Substitutions in a nanobody designed against mouse Bspry

The target was mouse B box and SPRY domain-containing protein (Bspry).

Target sequence: SPLLTQLWAASVLGSLSGVEEVLIDERTVSPLLHLSEDRRTLTFIAKKSKVCSDEPERFDHWPNALAATAFQTGLHAWIVNVKHSCAYKVGVASDQLPRKGSGNDCRLGHNAFSWVFSRYDQEFCFSHNGYHEPLPLLRCPAQLGMLLDLQAGELVFYEPASGTVLHIHRASFPQVLFPVFAVADQLISIVRGPLAT

Starting nanobody, numbered sequentially rather than by an antibody scheme: EVQLVESGGGLVQPGGSLRLSCAASGFTFSSYAMSWVRQAPGKGLEWIGRIYSGGSTSYNPSLKSLVTISRDNSKNTLYLQMNSLRAEDTATYYCARDTGEFYDSGSYYFDYWGQGTTVTVSS

Every structure and binding outcome here was computed, and nothing was measured.

The first candidate made two substitutions in the binder, S31R + F102W. S31 in CDR1 had no steady partner, while F102 in CDR3 lay against target A87, Y88, K89 and A184. Affinity was estimated to be close to that of the parent, meaning the best design so far, which therefore stayed. In a shifted pose, R31 hydrogen-bonded to target Q122, and W102 traded target Y88 for W62 and P63. Binder E101 lost its salt bridge to target K89, so gains and losses may have cancelled.

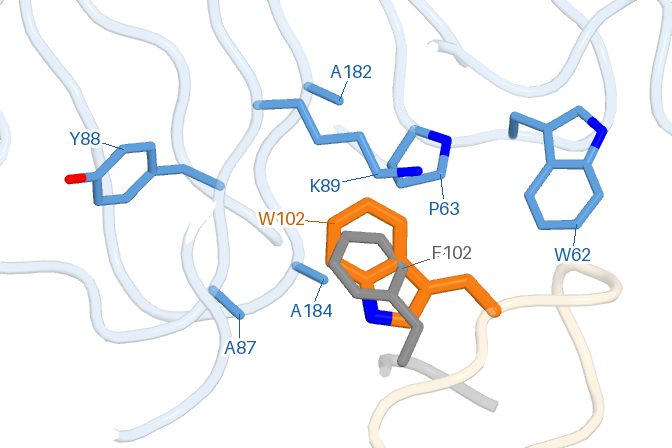
F102W is shown with the old side chain gray, the new one orange and target residues, including W62, P63, A87 and K89, blue. Dashes in these pictures mark polar contacts in a single prediction; the discussion ignores those that don't recur across predictions.

Next came G100V + Y103R in CDR3, where G100 had grazed target Y120 and Y103 had rested on target W62, P63 and A184. Judged against the parent, the pair conferred no real change in predicted binding and was dropped. The pose moved, and V100 made a backbone hydrogen bond to target Y120. R103 met target L32 and formed hydrogen bonds with target A46 and H61. These polar contacts perhaps only made up for the lost aromatic packing.

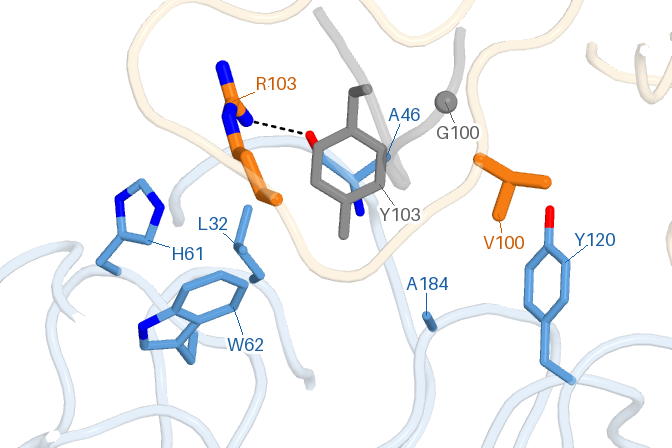
G100V + Y103R is shown with target L32, A46, H61, W62, Y120 and A184.

F102W was then tried alone, enlarging the binder ring that touched target A87, Y88, K89 and A184. Its computed affinity came out even with the parent's, and it was not kept. With the pose shifted, the indole left target Y88 and reached Y120 and A182, while binder E101 lost its salt bridges to target K89 and R107. The larger ring seemed to fit, but at a cost to its neighbour.

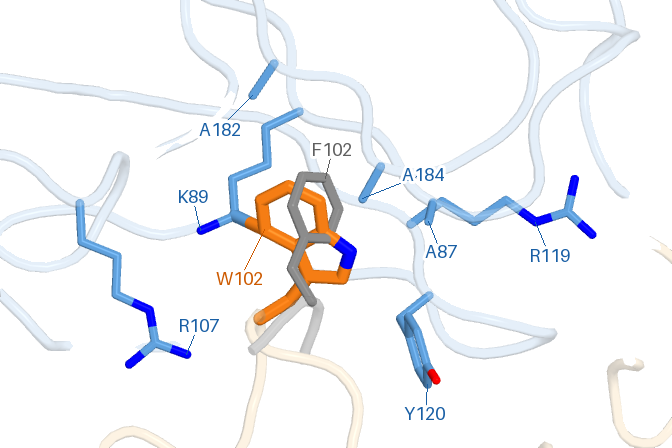
F102W is shown among target residues including A87, K89, Y120, A182 and A184.

T99R + E101Y + Y103W changed more of CDR3. T99 had made a backbone hydrogen bond to target Y120, E101 had formed salt bridges with target K89 and R107, and Y103 had covered target W62, P63 and A184. Predicted binding improved, and this candidate became the parent. R99 only brushed target Y120 and E123, as Y101 did R107, while W103 settled against target Y120 and A184. Binder R50 and Y52 also engaged target Y120, and binder A33 gained a backbone hydrogen bond to target D121. A closer fit around these two target residues may explain the gain, though no single substitution could be credited.

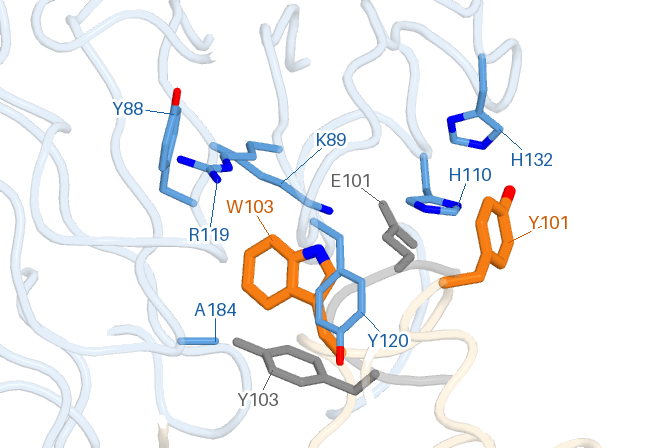
E101Y and Y103W are shown with target residues including K89, H110, Y120 and A184.

Y32K replaced a CDR1 tyrosine that had only skimmed target D121. The modelled outcome was no real change in binding, so the parent stayed. The pose shifted, and K32 made only faint contact with target D121 and E123. Lysine complements acidic residues, but without a salt bridge, mere proximity probably offered little.

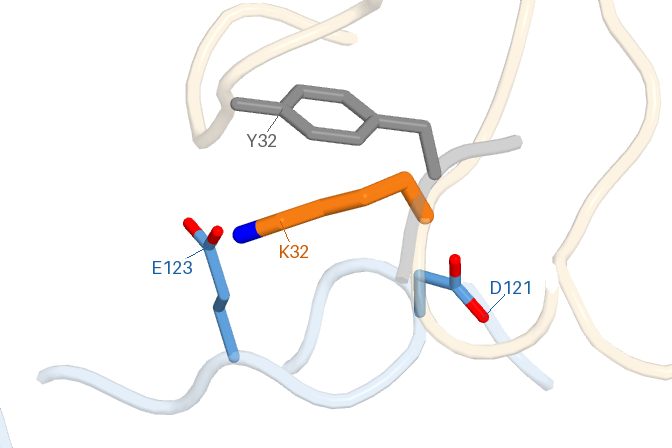
Y32K is shown with target D121 and E123.

S58Y + K64E altered a CDR2 serine that now just grazed target D185 and a framework lysine with no steady contact. Predicted affinity stayed about the same, and the pair was set aside. Y58 lay against target F44 and A46, and E64 lightly touched target K47. Both pairings made chemical sense, but they apparently added little in this parent.

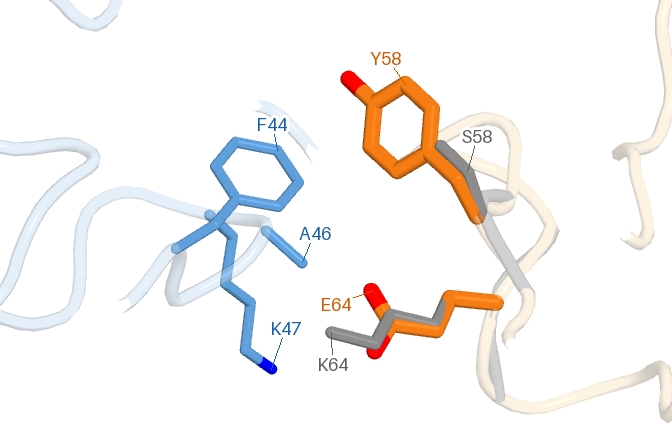
S58Y + K64E is shown with target F44, A46 and K47.

S31R + S58Y + Y101E + W103Y revisited two substitutions and restored two starting residues. Binder S31, S58 and Y101 had glancing contacts with target D121, D185 and R107, respectively, and W103 sat against target Y120 and A184. Affinity was estimated to be higher than the parent's, and all four were carried forward. In a new pose, Y58 hydrogen-bonded to the backbone of target F44 and lay against F44, D185 and Q186. E101 regained its salt bridge with target R107, Y103 moved to target H61 and W62, and R31 only grazed target D121. Tyrosine's ability to both pack and hydrogen-bond plausibly helped, as may the restored charge pair, but their effects could not be separated.

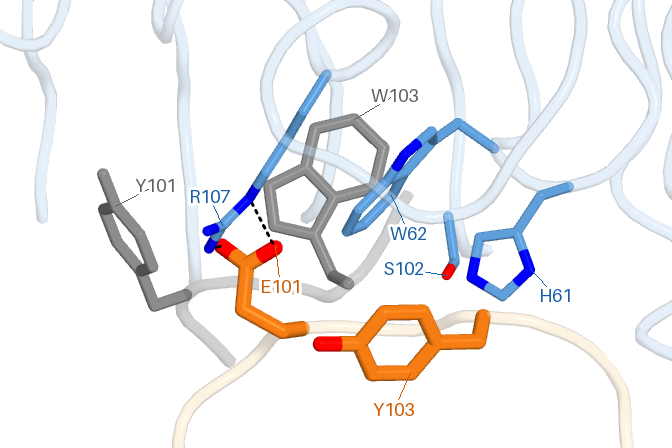
Y101E and W103Y are shown with target H61, W62, S102 and R107.

D104P + G106Y + S107T lay further along CDR3. D104 had brushed target L32, A46 and K48, and the other two had no steady partners. Judged against the parent, the set conferred diminished predicted binding and was discarded. P104 only grazed target L32, and Y106 and T107 found no partner. Binder F102 gained contact with target H61, W62 and P63, but binder Y52 lost its packing against target D185. A rigid proline or bulky tyrosine may have reshaped the loop, though the contacts did not settle the cause.

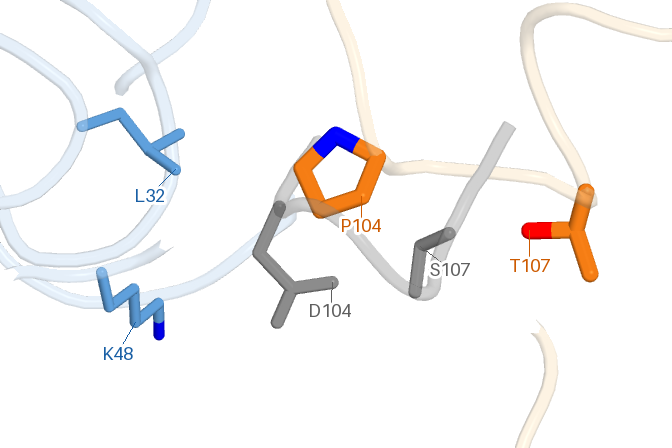
D104P and S107T are shown with target L32 and K48.

K64E + F102W followed. In this parent, framework K64 had no steady contact, and F102 in CDR3 only skimmed target F44 and A184. The candidate's computed affinity came out ahead, making it the new parent. The pose shifted, W102 rested on target Y120, and E64 lightly touched target K47. Binder A33, Y52 and S53 gained contacts with target D121, A87 and Q122, respectively, although others were lost, including Y52's hydrogen bond to target D185. Both substitutions had appeared in neutral candidates, so their value probably depended on each other or on the surrounding sequence. Here, tryptophan replaced a phenylalanine that had little packing left to lose.

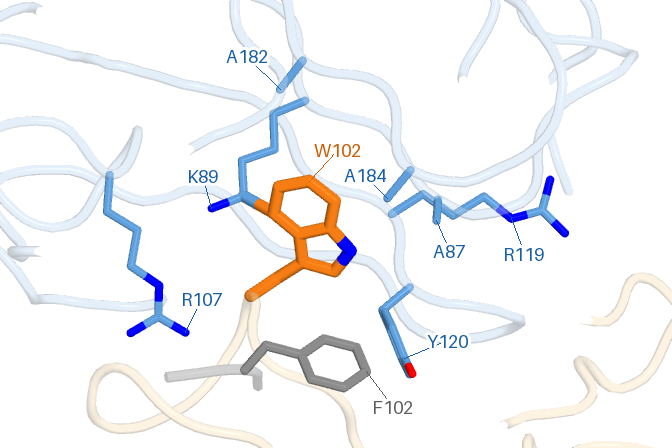
F102W is shown with target residues including A87, K89, R107, Y120 and A184.

D104F removed a CDR3 aspartate that now grazed target R107. Predicted binding held steady, and the parent was retained. F104 made only slight contact with target H132, suggesting that the ring found little surface to bury itself against.

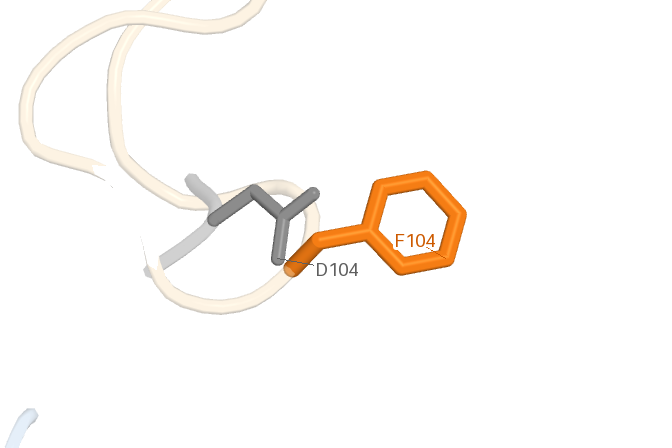
D104F is shown, with no target residue close enough to be drawn.

G100E put an acidic side chain on the CDR3 glycine that lightly touched target Y120. The outcome was a large loss of predicted binding, and the candidate was dropped. It could not be placed reliably on the target, so there were no new contacts to read. Because valine had been tolerated here in an earlier pair, glycine itself was probably not essential. Glutamate's length or charge was the likelier problem, perhaps because target Y120 adjoins the acidic D121.

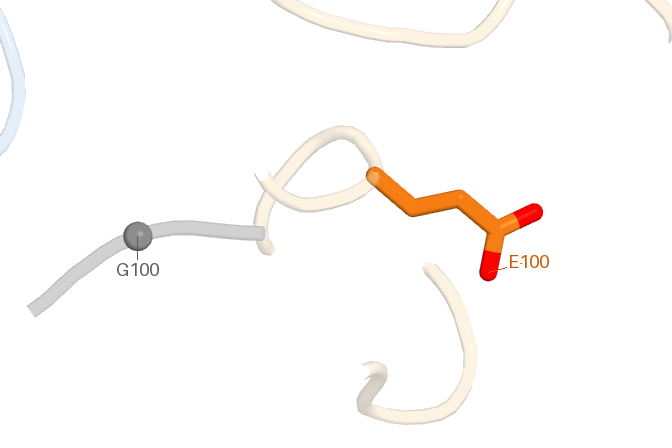
G100E is shown, with no target residue within drawing distance.

Y103I + D104F replaced two CDR3 residues that each just brushed target R107. Predicted affinity stayed about the same, and neither was kept. I103 nestled against target H61 and W62, and binder R50 and G100 gained contacts with target Y120, but binder W102 lost its packing there. Contacts seemed to be redistributed, with no strict need for an aromatic ring at binder position 103.

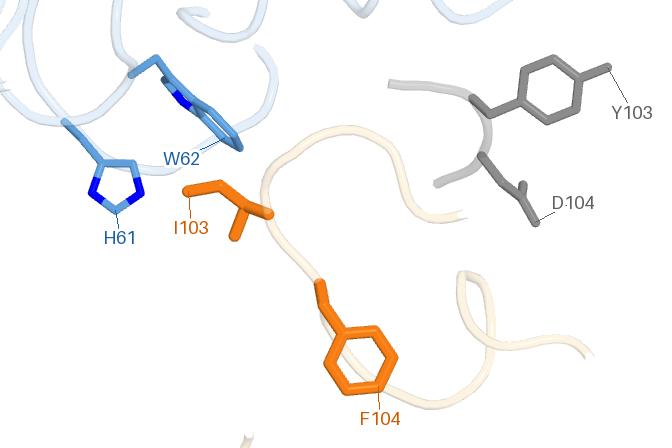
Y103I + D104F is shown with target H61 and W62.

G106S changed a CDR3 glycine that had no steady contact. Affinity was estimated to be close to the parent's, so glycine stayed. S106 only skimmed target H61 and W62, while contacts elsewhere were both gained and lost. A small side chain at the edge of the interface was probably easy to accommodate.

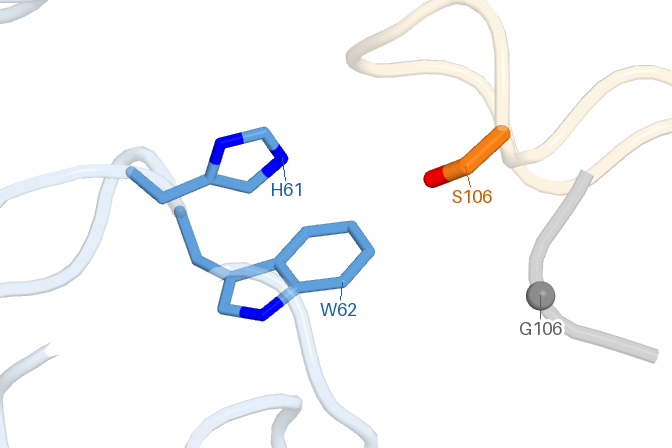
G106S is shown with target H61 and W62.

G106S + S107P + Y108E changed three CDR3 residues, none with a steady target partner. Judged against the parent, it conferred no real change in modelled binding and was not adopted. The new residues also stayed clear of the target, which likely explains why even a proline and a new charge were tolerated. Elsewhere, binder E101 engaged target H110, and binder W102 traded target Y120 for Y88.

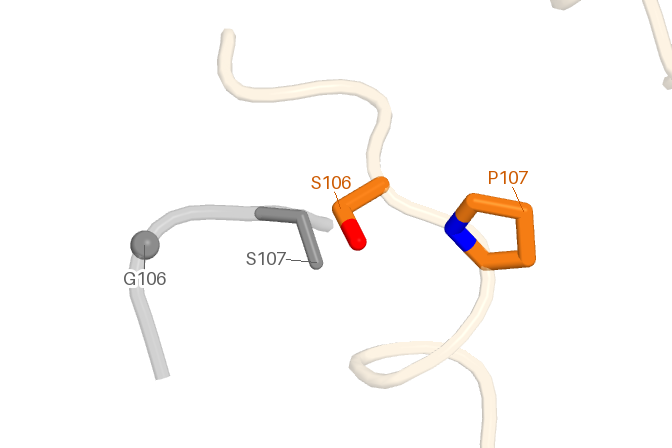
G106S and S107P are shown, with no target residue near enough to appear.

The best design was the ninth candidate, which differed from the start by S31R + S58Y + K64E + T99R + F102W. It was predicted to bind far better than the starting nanobody, with moderate confidence in the modelled interface.

Final sequence: EVQLVESGGGLVQPGGSLRLSCAASGFTFSRYAMSWVRQAPGKGLEWIGRIYSGGSTYYNPSLESLVTISRDNSKNTLYLQMNSLRAEDTATYYCARDRGEWYDSGSYYFDYWGQGTTVTVSS

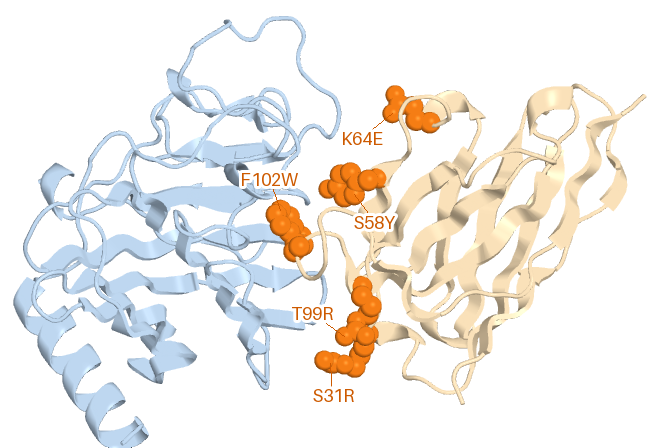
The whole final complex is shown with the target pale blue, the binder pale orange and the side chains that differ from the start as orange spheres.

The predictions favored a binder gathered around target Y120 and D121. Target Y120 took aromatic packing from binder Y52 and W102 and hydrogen bonds from binder R50 and D98, while target D121 took hydrogen bonds from the small binder residues A33 and S53. A second patch, target F44, A46, D185 and Q186, suited a tyrosine at binder position 58 that could both pack and hydrogen-bond, supported by the polar S56. Binder R99 formed a salt bridge with target E123, R31 lay against target Q122, and E101 made a backbone hydrogen bond to target R107. All the retained substitutions arrived in groups, so the predictions supported them as a combination.

The change most clearly disfavored was glutamate at binder position 100, and D104P + G106Y + S107T also lowered predicted binding. Binder position 103 accepted varied side chains, and the other changes tried from 104 to 108 brought no predicted gain.